# An antibody Fv against a MarR family transcriptional regulator

Target, a MarR family transcriptional regulator from a Thermoprotei archaeon: MGCNIDEHAVITLLHSLAAISPSKARSIHELASYLKCKIEDIKGILNRLHEEGYVDKVDNKFFLATKGWLKVLMYYT

Starting VH and VL, each numbered sequentially: VH: QVQLQQSGPELVRPGVSVKISCKGSGHILIGDLFHWVRQSHVKSLEWIGVIVPNSGWTNYNQRFKGKATMTVDKSSSTAYLELARLTSEDSAIYYCSRENILPTEKEVYWGQGTTLTVSS VL: DIMLTQSPLSLPVSLGDQASISCRSSQGLFGRDGKNGFEWYLQKPGQSPKLLIYKASKRASGVPDRFSGSGSGTDFILKISRVEAEDLGVYYCFQFLGVIGTFGGGTKLEIK

Predicted structure:
């Protein structure tokens, strides 16, 4: 059964974990565990979010960039 | 094209408050941000803060906390900046600007500026 | 707080000259987020500021290709390959990181 999670779910998770700065970045394993997805499935979503500027990364960990934080604030988490 | 129209110049005495308006043409959109910026002869451009009009969320430059209050009336597409307990140091041109963070290409619109003079 | 320091404060040129304006951040603006929030504005006399460059290096709509931006980390540069009369005014760098904005002090581009 494949992972049926979208970009909004990943952004919302990062926000709820307070992953909003480099020091609070979360590993892909941790994110995959919360979402109950294979790492391969969320890697694609994370790469797209990174390309679009919603998510940034440090040392293979992920956090919300400014644009991602603003998107959460606009849609009322 | 979205156009921002600010309220006219203000000449006020120290100690009072003033509320500057910034009316956008068109409807408030998801992704919109309004910024407020001031410009004086002594200091260049100073960022005052940002408001997310869809949710009302705000963030202020530390220097303007307690001085500035930003609000938006979504029904009139109008952003407001209220400045409290004015002193001569608050004399400046106050600008609003508007952007939307969702489009791939960035466009930023600026109001014409509102001159505030605080006379002793 | 992040501070942006521009140099020079005044840049006298002849028309057709190459011009280079520097903006230095007090803290590194690393990663994609740091660059994505970095911008250059031009304010011509009597006008509101206008966006020239966003994401450190992308030209805004209608901006001539003689304008180019570059840099990362602490150091950002705006270049004008051949200055024209319409380019005169005050240039500001700006960054918006962590939902906090900061302007540089400005660089006045003026005729010798």
């Amino acid at each position: 059964m494949g992972c049926n999670i979208d970009e909004h779910a990943v952004i919302t998770l990062l926000h709820s974990l307070a992953a909003i700065s480099p020091s609070k970045a979360r590993s892909i394993h941790e994110l995959a565990s919360y979402l109950k997805c294979k790492i391969e499935d969320i890697k694609g979503i994370l790469n797209r979010l990174h390309e679009e500027g919603y998510v940034d990364k440090v040392d293979n960990k992920f956090f919300l960039a400014t644009k991602g934080w603003l998107k959460v604030l606009m849609y009322y988490t | 094209q979205v156009q921002l129209q600010q309220s006219g110049p203000e000449l006020v005495r120290p100690g009072v408050s003033v509320k500057i308006s910034c009316k956008g043409s068109g409807h408030i959109l998801i992704g919109d941000l309004f910024h407020w910026v001031r410009q004086s002869h002594v200091k260049s451009l100073e960022w005052i803060g940002v408001i997310v009009p869809n949710s009302g969320w705000t963030n202020y430059n530390q220097r303007f906390k307690g001085k500035a209050t930003m609000t938006v009336d979504k029904s009139s597409s109008t952003a407001y900046l209220e400045l409290a307990r004015l002193t001569s140091e608050d004399s400046a041109i106050y600008y609003c600007s508007r952007e939307n963070i969702l489009p791939t290409e960035k466009e930023v619109y600026w109001g014409q500026g509102t001159t505030l003079t605080v006379s002793s | 707080d992040i501070m942006l320091t521009q140099s020079p404060l005044s840049l006298p040129v002849s028309l057709g000259d190459q011009a280079s304006i520097s903006c230095r951040s007090s803290q590194g603006l690393f990663g994609r987020d740091g660059k994505n929030g970095f911008e250059w504005y031009l304010q011509k006399p009597g006008q509101s500021p206008k966006l020239l460059i966003y994401k450190a290096s992308k030209r805004a709509s209608g901006v001539p290709d003689r304008f180019s931006g570059s840099g990362s980390g602490t150091d950002f540069i705006l270049k004008i390959s051949r200055v024209e009369a319409e380019d005169l005014g005050v240039y500001y760098c700006f960054q918006f990181l962590g939902v906090i904005g900061t302007f540089g002090g400005g660089t006045k581009l003026e005729i010798k």

All structures and binding effects here were computed, and none was measured.

## The VH loops and VL CDR1

Step 1. When VH L33D/I101F and VL R32T were introduced, predicted binding weakened. VH L33 and I101 had packed against target L70 and M74, while VL R32 had hydrogen-bonded to target H50 and D56. The variant could not be placed reliably, but a charge against that greasy patch may have been costly.

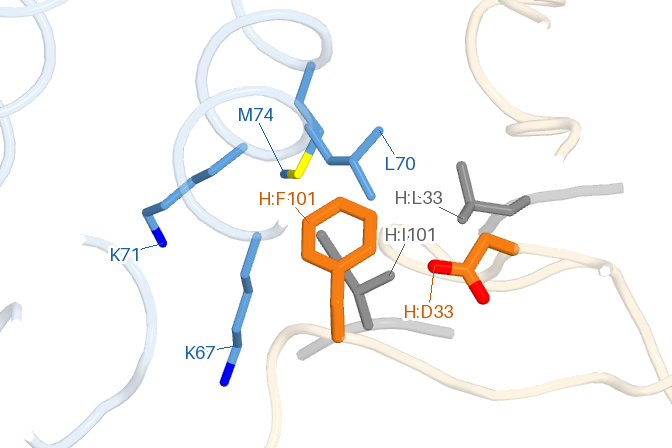
VH L33D/I101F near target L70 and M74, with old side chains gray, new ones orange and target residues blue. Each close-up shows one of several predicted models, with close polar atoms joined by dashes; the description keeps to bonds found in a majority of the models.

Step 2. Due to VH N54L/I101S and VL R32K/L97K, the modelled interaction was severely undermined. No dependable structure emerged. VH N54 had hydrogen-bonded to the backbone of target M74, which a leucine side chain cannot do, and serine offered less packing surface than VH I101.

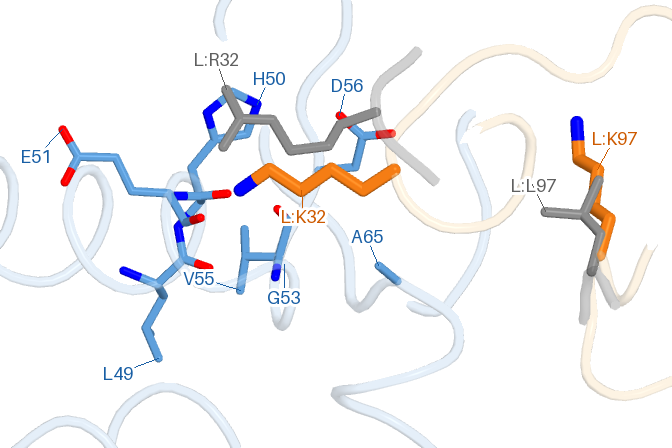
VL R32K/L97K overlaid on the parent's pose, near target H50 and D56.

Step 3. The VL R32S variant was predicted to bind about as tightly as the parent sequence, which was retained. Serine lost target H50 but kept the backbone hydrogen bond to target D56 and added a second bond there, perhaps an even trade.

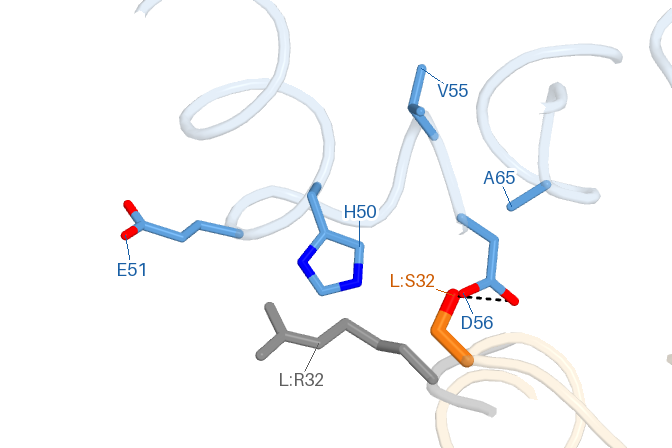
VL R32S with target H50 and D56.

Step 4. Once VH L33D and VL D33N/N36Y were introduced, the Fv became a far weaker predicted binder. VL D33 had hydrogen-bonded to target D56 and T66, whereas VL N36 had only grazed target G53. With the binding geometry unresolved, either disturbing that network or again charging VH 33 could have been responsible.

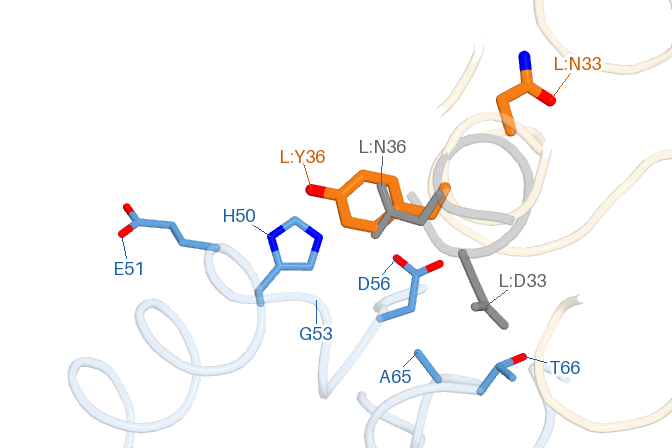
VL D33N/N36Y overlaid on the parent's pose, near target G53, D56 and T66.

Step 5. Computed binding for VH D32Q/V52Y/I101V/L102I was much worse than for the parent sequence. VH V52 and I101 had both rested on target M74, while the other two positions made only glancing contact. Tyrosine may have crowded the patch and valine underfilled it, though the model gave no trustworthy placement.

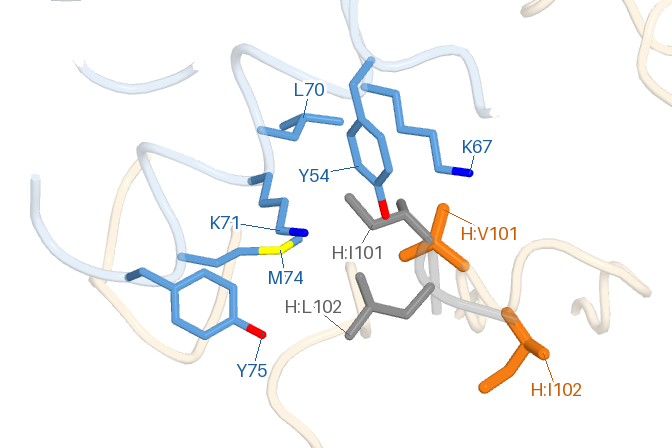
VH I101V/L102I overlaid on the parent's pose, near target L70, M74 and Y75.

Step 6. The VH V52Q/L102M and VL G31Y/G98L swaps hurt predicted binding. They put a polar residue where VH V52 had packed on target M74, and added bulk where VL G98 had hydrogen-bonded through its backbone to target T66. The new contacts were too uncertain to single out a cause.

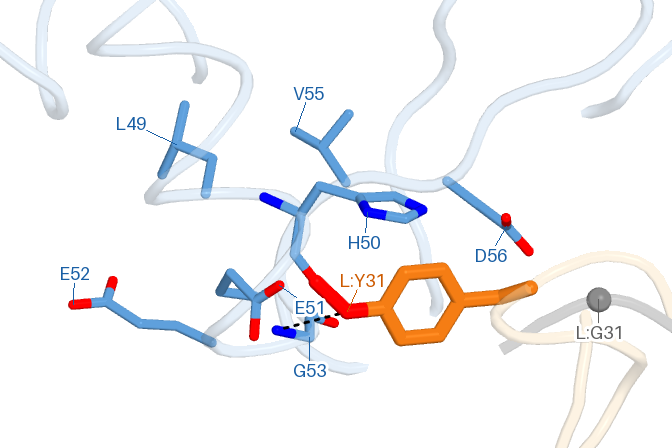
VL G31Y near target H50, V55 and D56.

## VL positions 31 and 32

Step 7. When VL G31Y was introduced alone, predicted binding improved greatly, and this variant became the parent sequence. Glycine had merely brushed target D56, but the tyrosine ring packed against target P22 and F63, probably burying nonpolar surface that had gone unused. The companion swaps in step 6 had evidently masked this benefit.

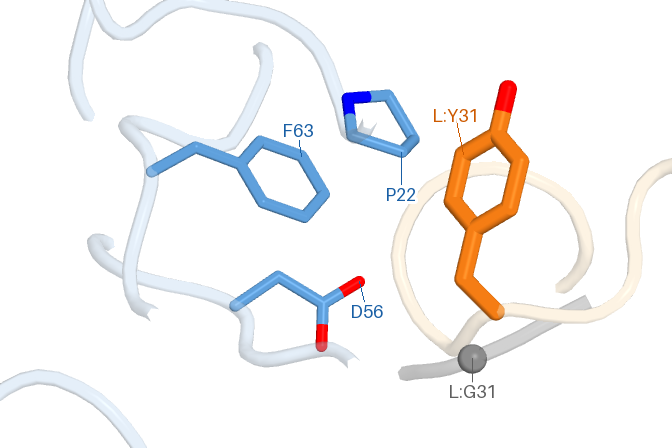
VL G31Y with target P22, D56 and F63.

Step 8. Due to VL R32S, the computed interaction was badly undermined. Arginine had engaged target H50 and D56, but serine now only skimmed D56. VL D33 and VH S55 also lost hydrogen bonds, despite new VH contacts with target K67 and K71. A swap tolerated in step 3 thus proved costly beside VL Y31, perhaps because the loop sat differently.

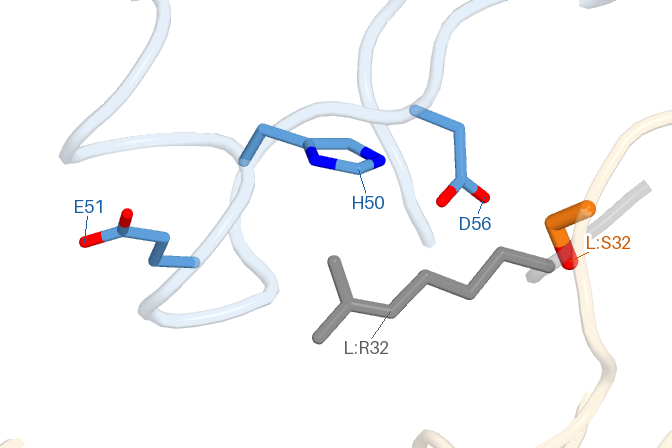
VL R32S with target H50, E51 and D56.

## VL CDR3 and the contacts around target L73

Step 9. The variant carrying VH L29S/I30K/W57Y and VL G98Q was predicted to bind more tightly, and became the parent sequence. VL Q98 kept the backbone bond to target T66, added a hydrogen bond to the backbone of target I20, and packed on target W69. VH K30 and Y57 preserved packing on target Y75 and L73, respectively, and VH S29 made no lasting contact. VL Y31 gained target V58, while VL F96 eased off target T66. The glutamine was a plausible contributor, but was never tested alone.

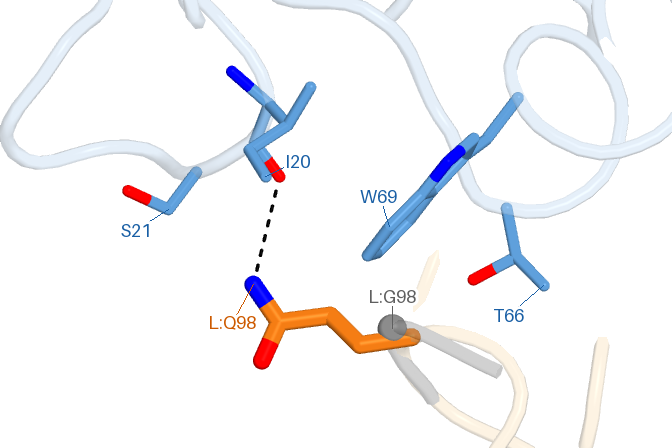
VL G98Q with target I20, T66 and W69.

Step 10. Once VH V52P/Y57F and VL R32Y/F96I were introduced, the Fv became a much weaker predicted binder, with no reliable geometry. VL R32 had been hydrogen-bonding to target H50, E51 and D56, a spread that a rigid ring might not match. Proline could also have distorted the VH loop facing target L73 and M74.

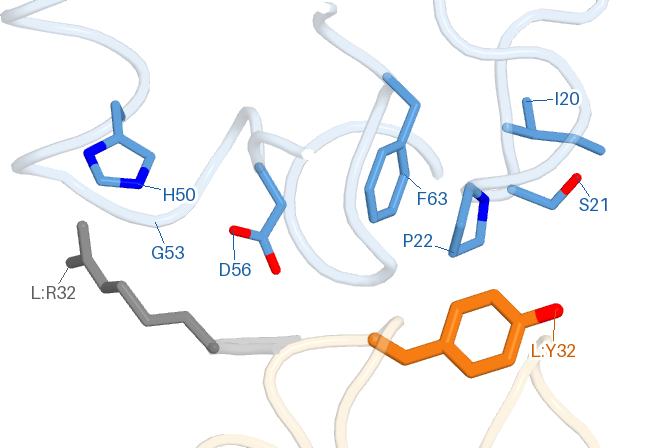
VL R32Y overlaid on the parent's pose, near target H50, D56 and F63.

Step 11. Modelled binding for VH S55R/I101Q and VL Y31A fell far below that of the parent sequence. VL A31 gave up the packing on target P22 and V58, probably undoing the gain of step 7. VH R55 traded a hydrogen bond to the backbone of target L73 for packing on target T77. VH Q101 still touched target L70 and M74, but brought a polar amide to a nonpolar surface. New VH contacts with target Y75 did not compensate.

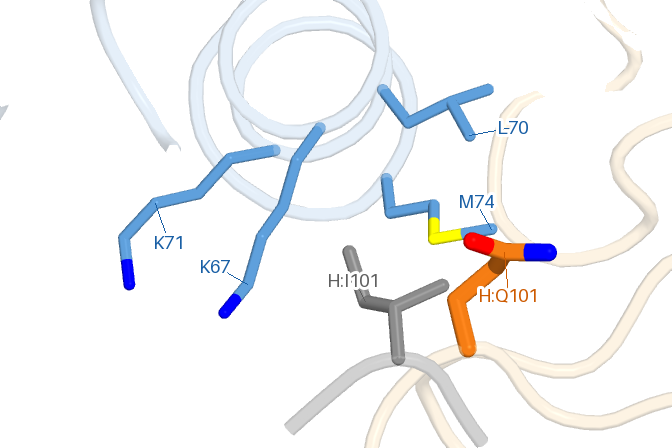
VH I101Q with target L70 and M74.

Step 12. The VH S55F/I101V and VL Y31P/R32Y swaps sharply hurt predicted binding. The Fv shifted, with VL Y32 taking over target P22 and contacting target F63 instead of H50, while VL P31 lay against target V58 and D59. VH F55 replaced its hydrogen bond with packing on target L73, M74 and T77, but VH L33, V52 and V101 all lost M74. The new aromatic contacts apparently could not make up for the disrupted ones.

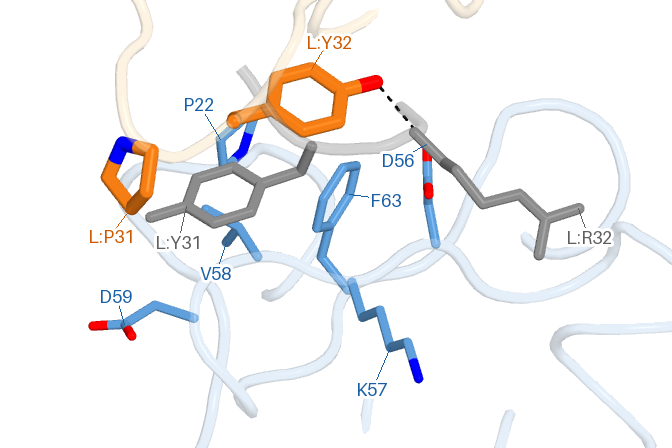
VL Y31P/R32Y near target P22, V58 and F63, with the old binder overlaid on the new pose.

## VL CDR1 around target D56 and T66

Step 13. When VH K30L/Y57F and VL D33N were introduced, predicted binding weakened greatly. The VH positions had packed on target Y75 and L73, and VL D33 had bonded to both target T66 and its backbone. Asparagine replaces an accepting oxygen with a donor group, which may have spoiled that arrangement. As in step 4, other swaps and an uncertain structure left this unproven.

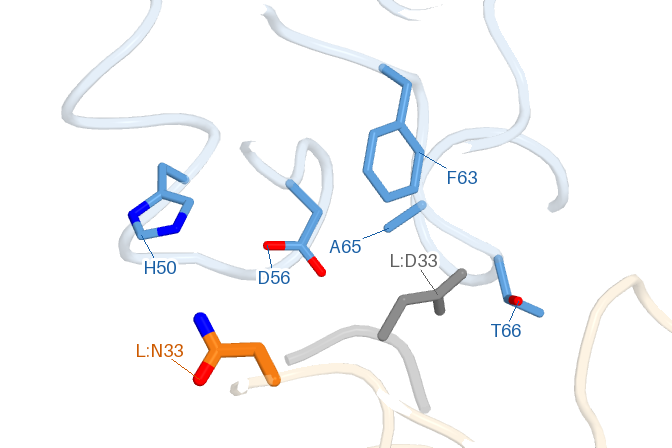
VL D33N overlaid on the parent's pose, near target D56, A65 and T66.

Step 14. Due to VH V52I and VL Y31L/D33T/Q98K, the modelled interaction was undermined. VL L31 kept target V58 but lost P22, VL T33 left target T66 for D56 and F63, and VL K98 lost the bond to target I20. These losses seemingly outweighed VH I52 reaching target L73 and VL F96 regaining target T66.

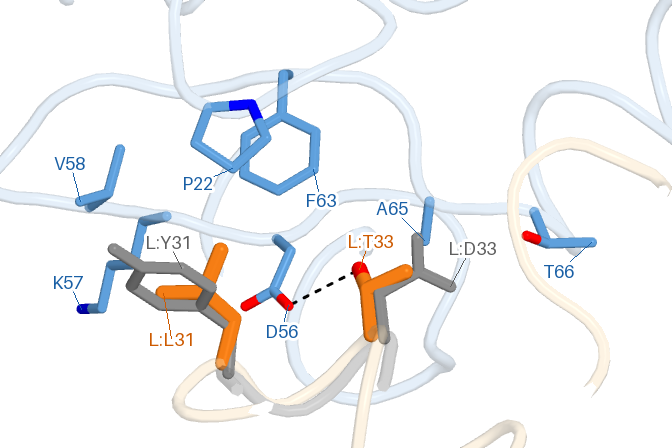
VL Y31L/D33T with target P22, D56, V58 and T66.

Step 15. The VL N36D variant was expected to bind about as tightly as the parent sequence, and was not carried forward. A faint contact with target G53 disappeared. VL R32 also lost its packing on target H50 and one hydrogen bond to it, suggesting that those particular contacts were dispensable.

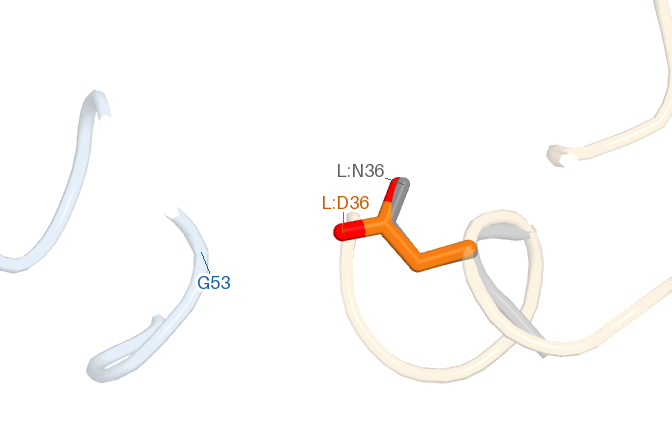
VL N36D with target G53.

## The CDR3 loops along target W69 to Y75

Step 16. Once VH L102D and VL F30Y/V99I were introduced, the Fv became a tighter predicted binder, and the swaps were kept. VH L102 had only grazed target Y54 and Y75, whereas aspartate packed on and hydrogen-bonded to Y75, which also gained a bond from the VH G31 backbone. VL I99 preserved packing on target W69 and L70, VL Y30 had no stable contact, and VL R32 lost its bond to target E51. The firmer hold on Y75 may explain the gain, although no swap was isolated.

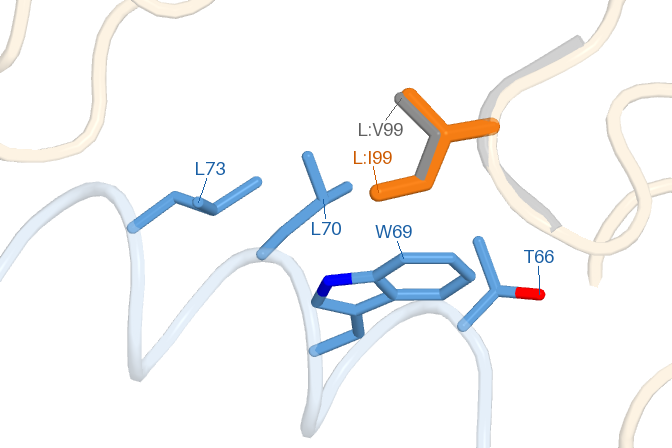
VL V99I with target T66, W69, L70 and L73.

## What the target wants from a binder

The best design, predicted to bind far better than the start, combined the swaps of steps 7, 9 and 16: VH: QVQLQQSGPELVRPGVSVKISCKGSGHISKGDLFHWVRQSHVKSLEWIGVIVPNSGYTNYNQRFKGKATMTVDKSSSTAYLELARLTSEDSAIYYCSRENIDPTEKEVYWGQGTTLTVSS VL: DIMLTQSPLSLPVSLGDQASISCRSSQGLYYRDGKNGFEWYLQKPGQSPKLLIYKASKRASGVPDRFSGSGSGTDFILKISRVEAEDLGVYYCFQFLQIIGTFGGGTKLEIK

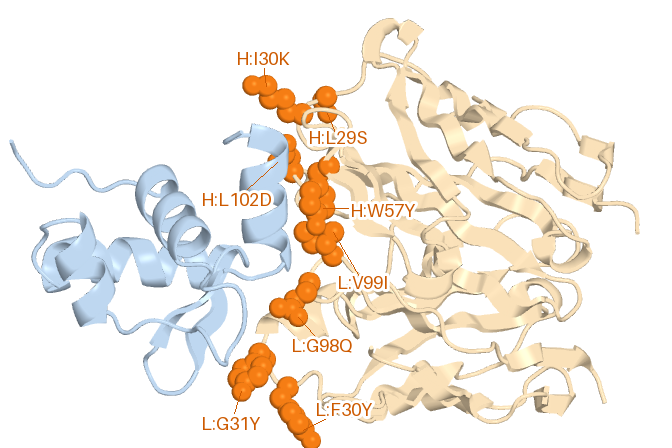
The final complex, with the target pale blue, the binder pale orange and side chains that differ from the start as orange spheres.

The predictions favored tyrosine at VL 31, covering target P22 and V58, as the only gain traced to a single swap. Beside it, they favored VL R32 reaching the backbone of target H50 and bonding to D56, and VL D33 bonding to target T66.

Along target W69, L70, L73 and M74, they favored nonpolar packing from VH L33, V52 and I101 and VL I99, together with an aromatic ring at VH 57. Polar groups suited the edges, with VH N54 and S55 bonding to the backbone of target M74 and L73, VL Q98 to that of target I20, and VH D102 to target Y75.

The predictions argued against shrinking VL Y31, replacing VL R32 once that tyrosine was present, altering VL D33, or putting polar side chains against target L70 and M74. Most of these cautions came from combined swaps, so they remained inferences.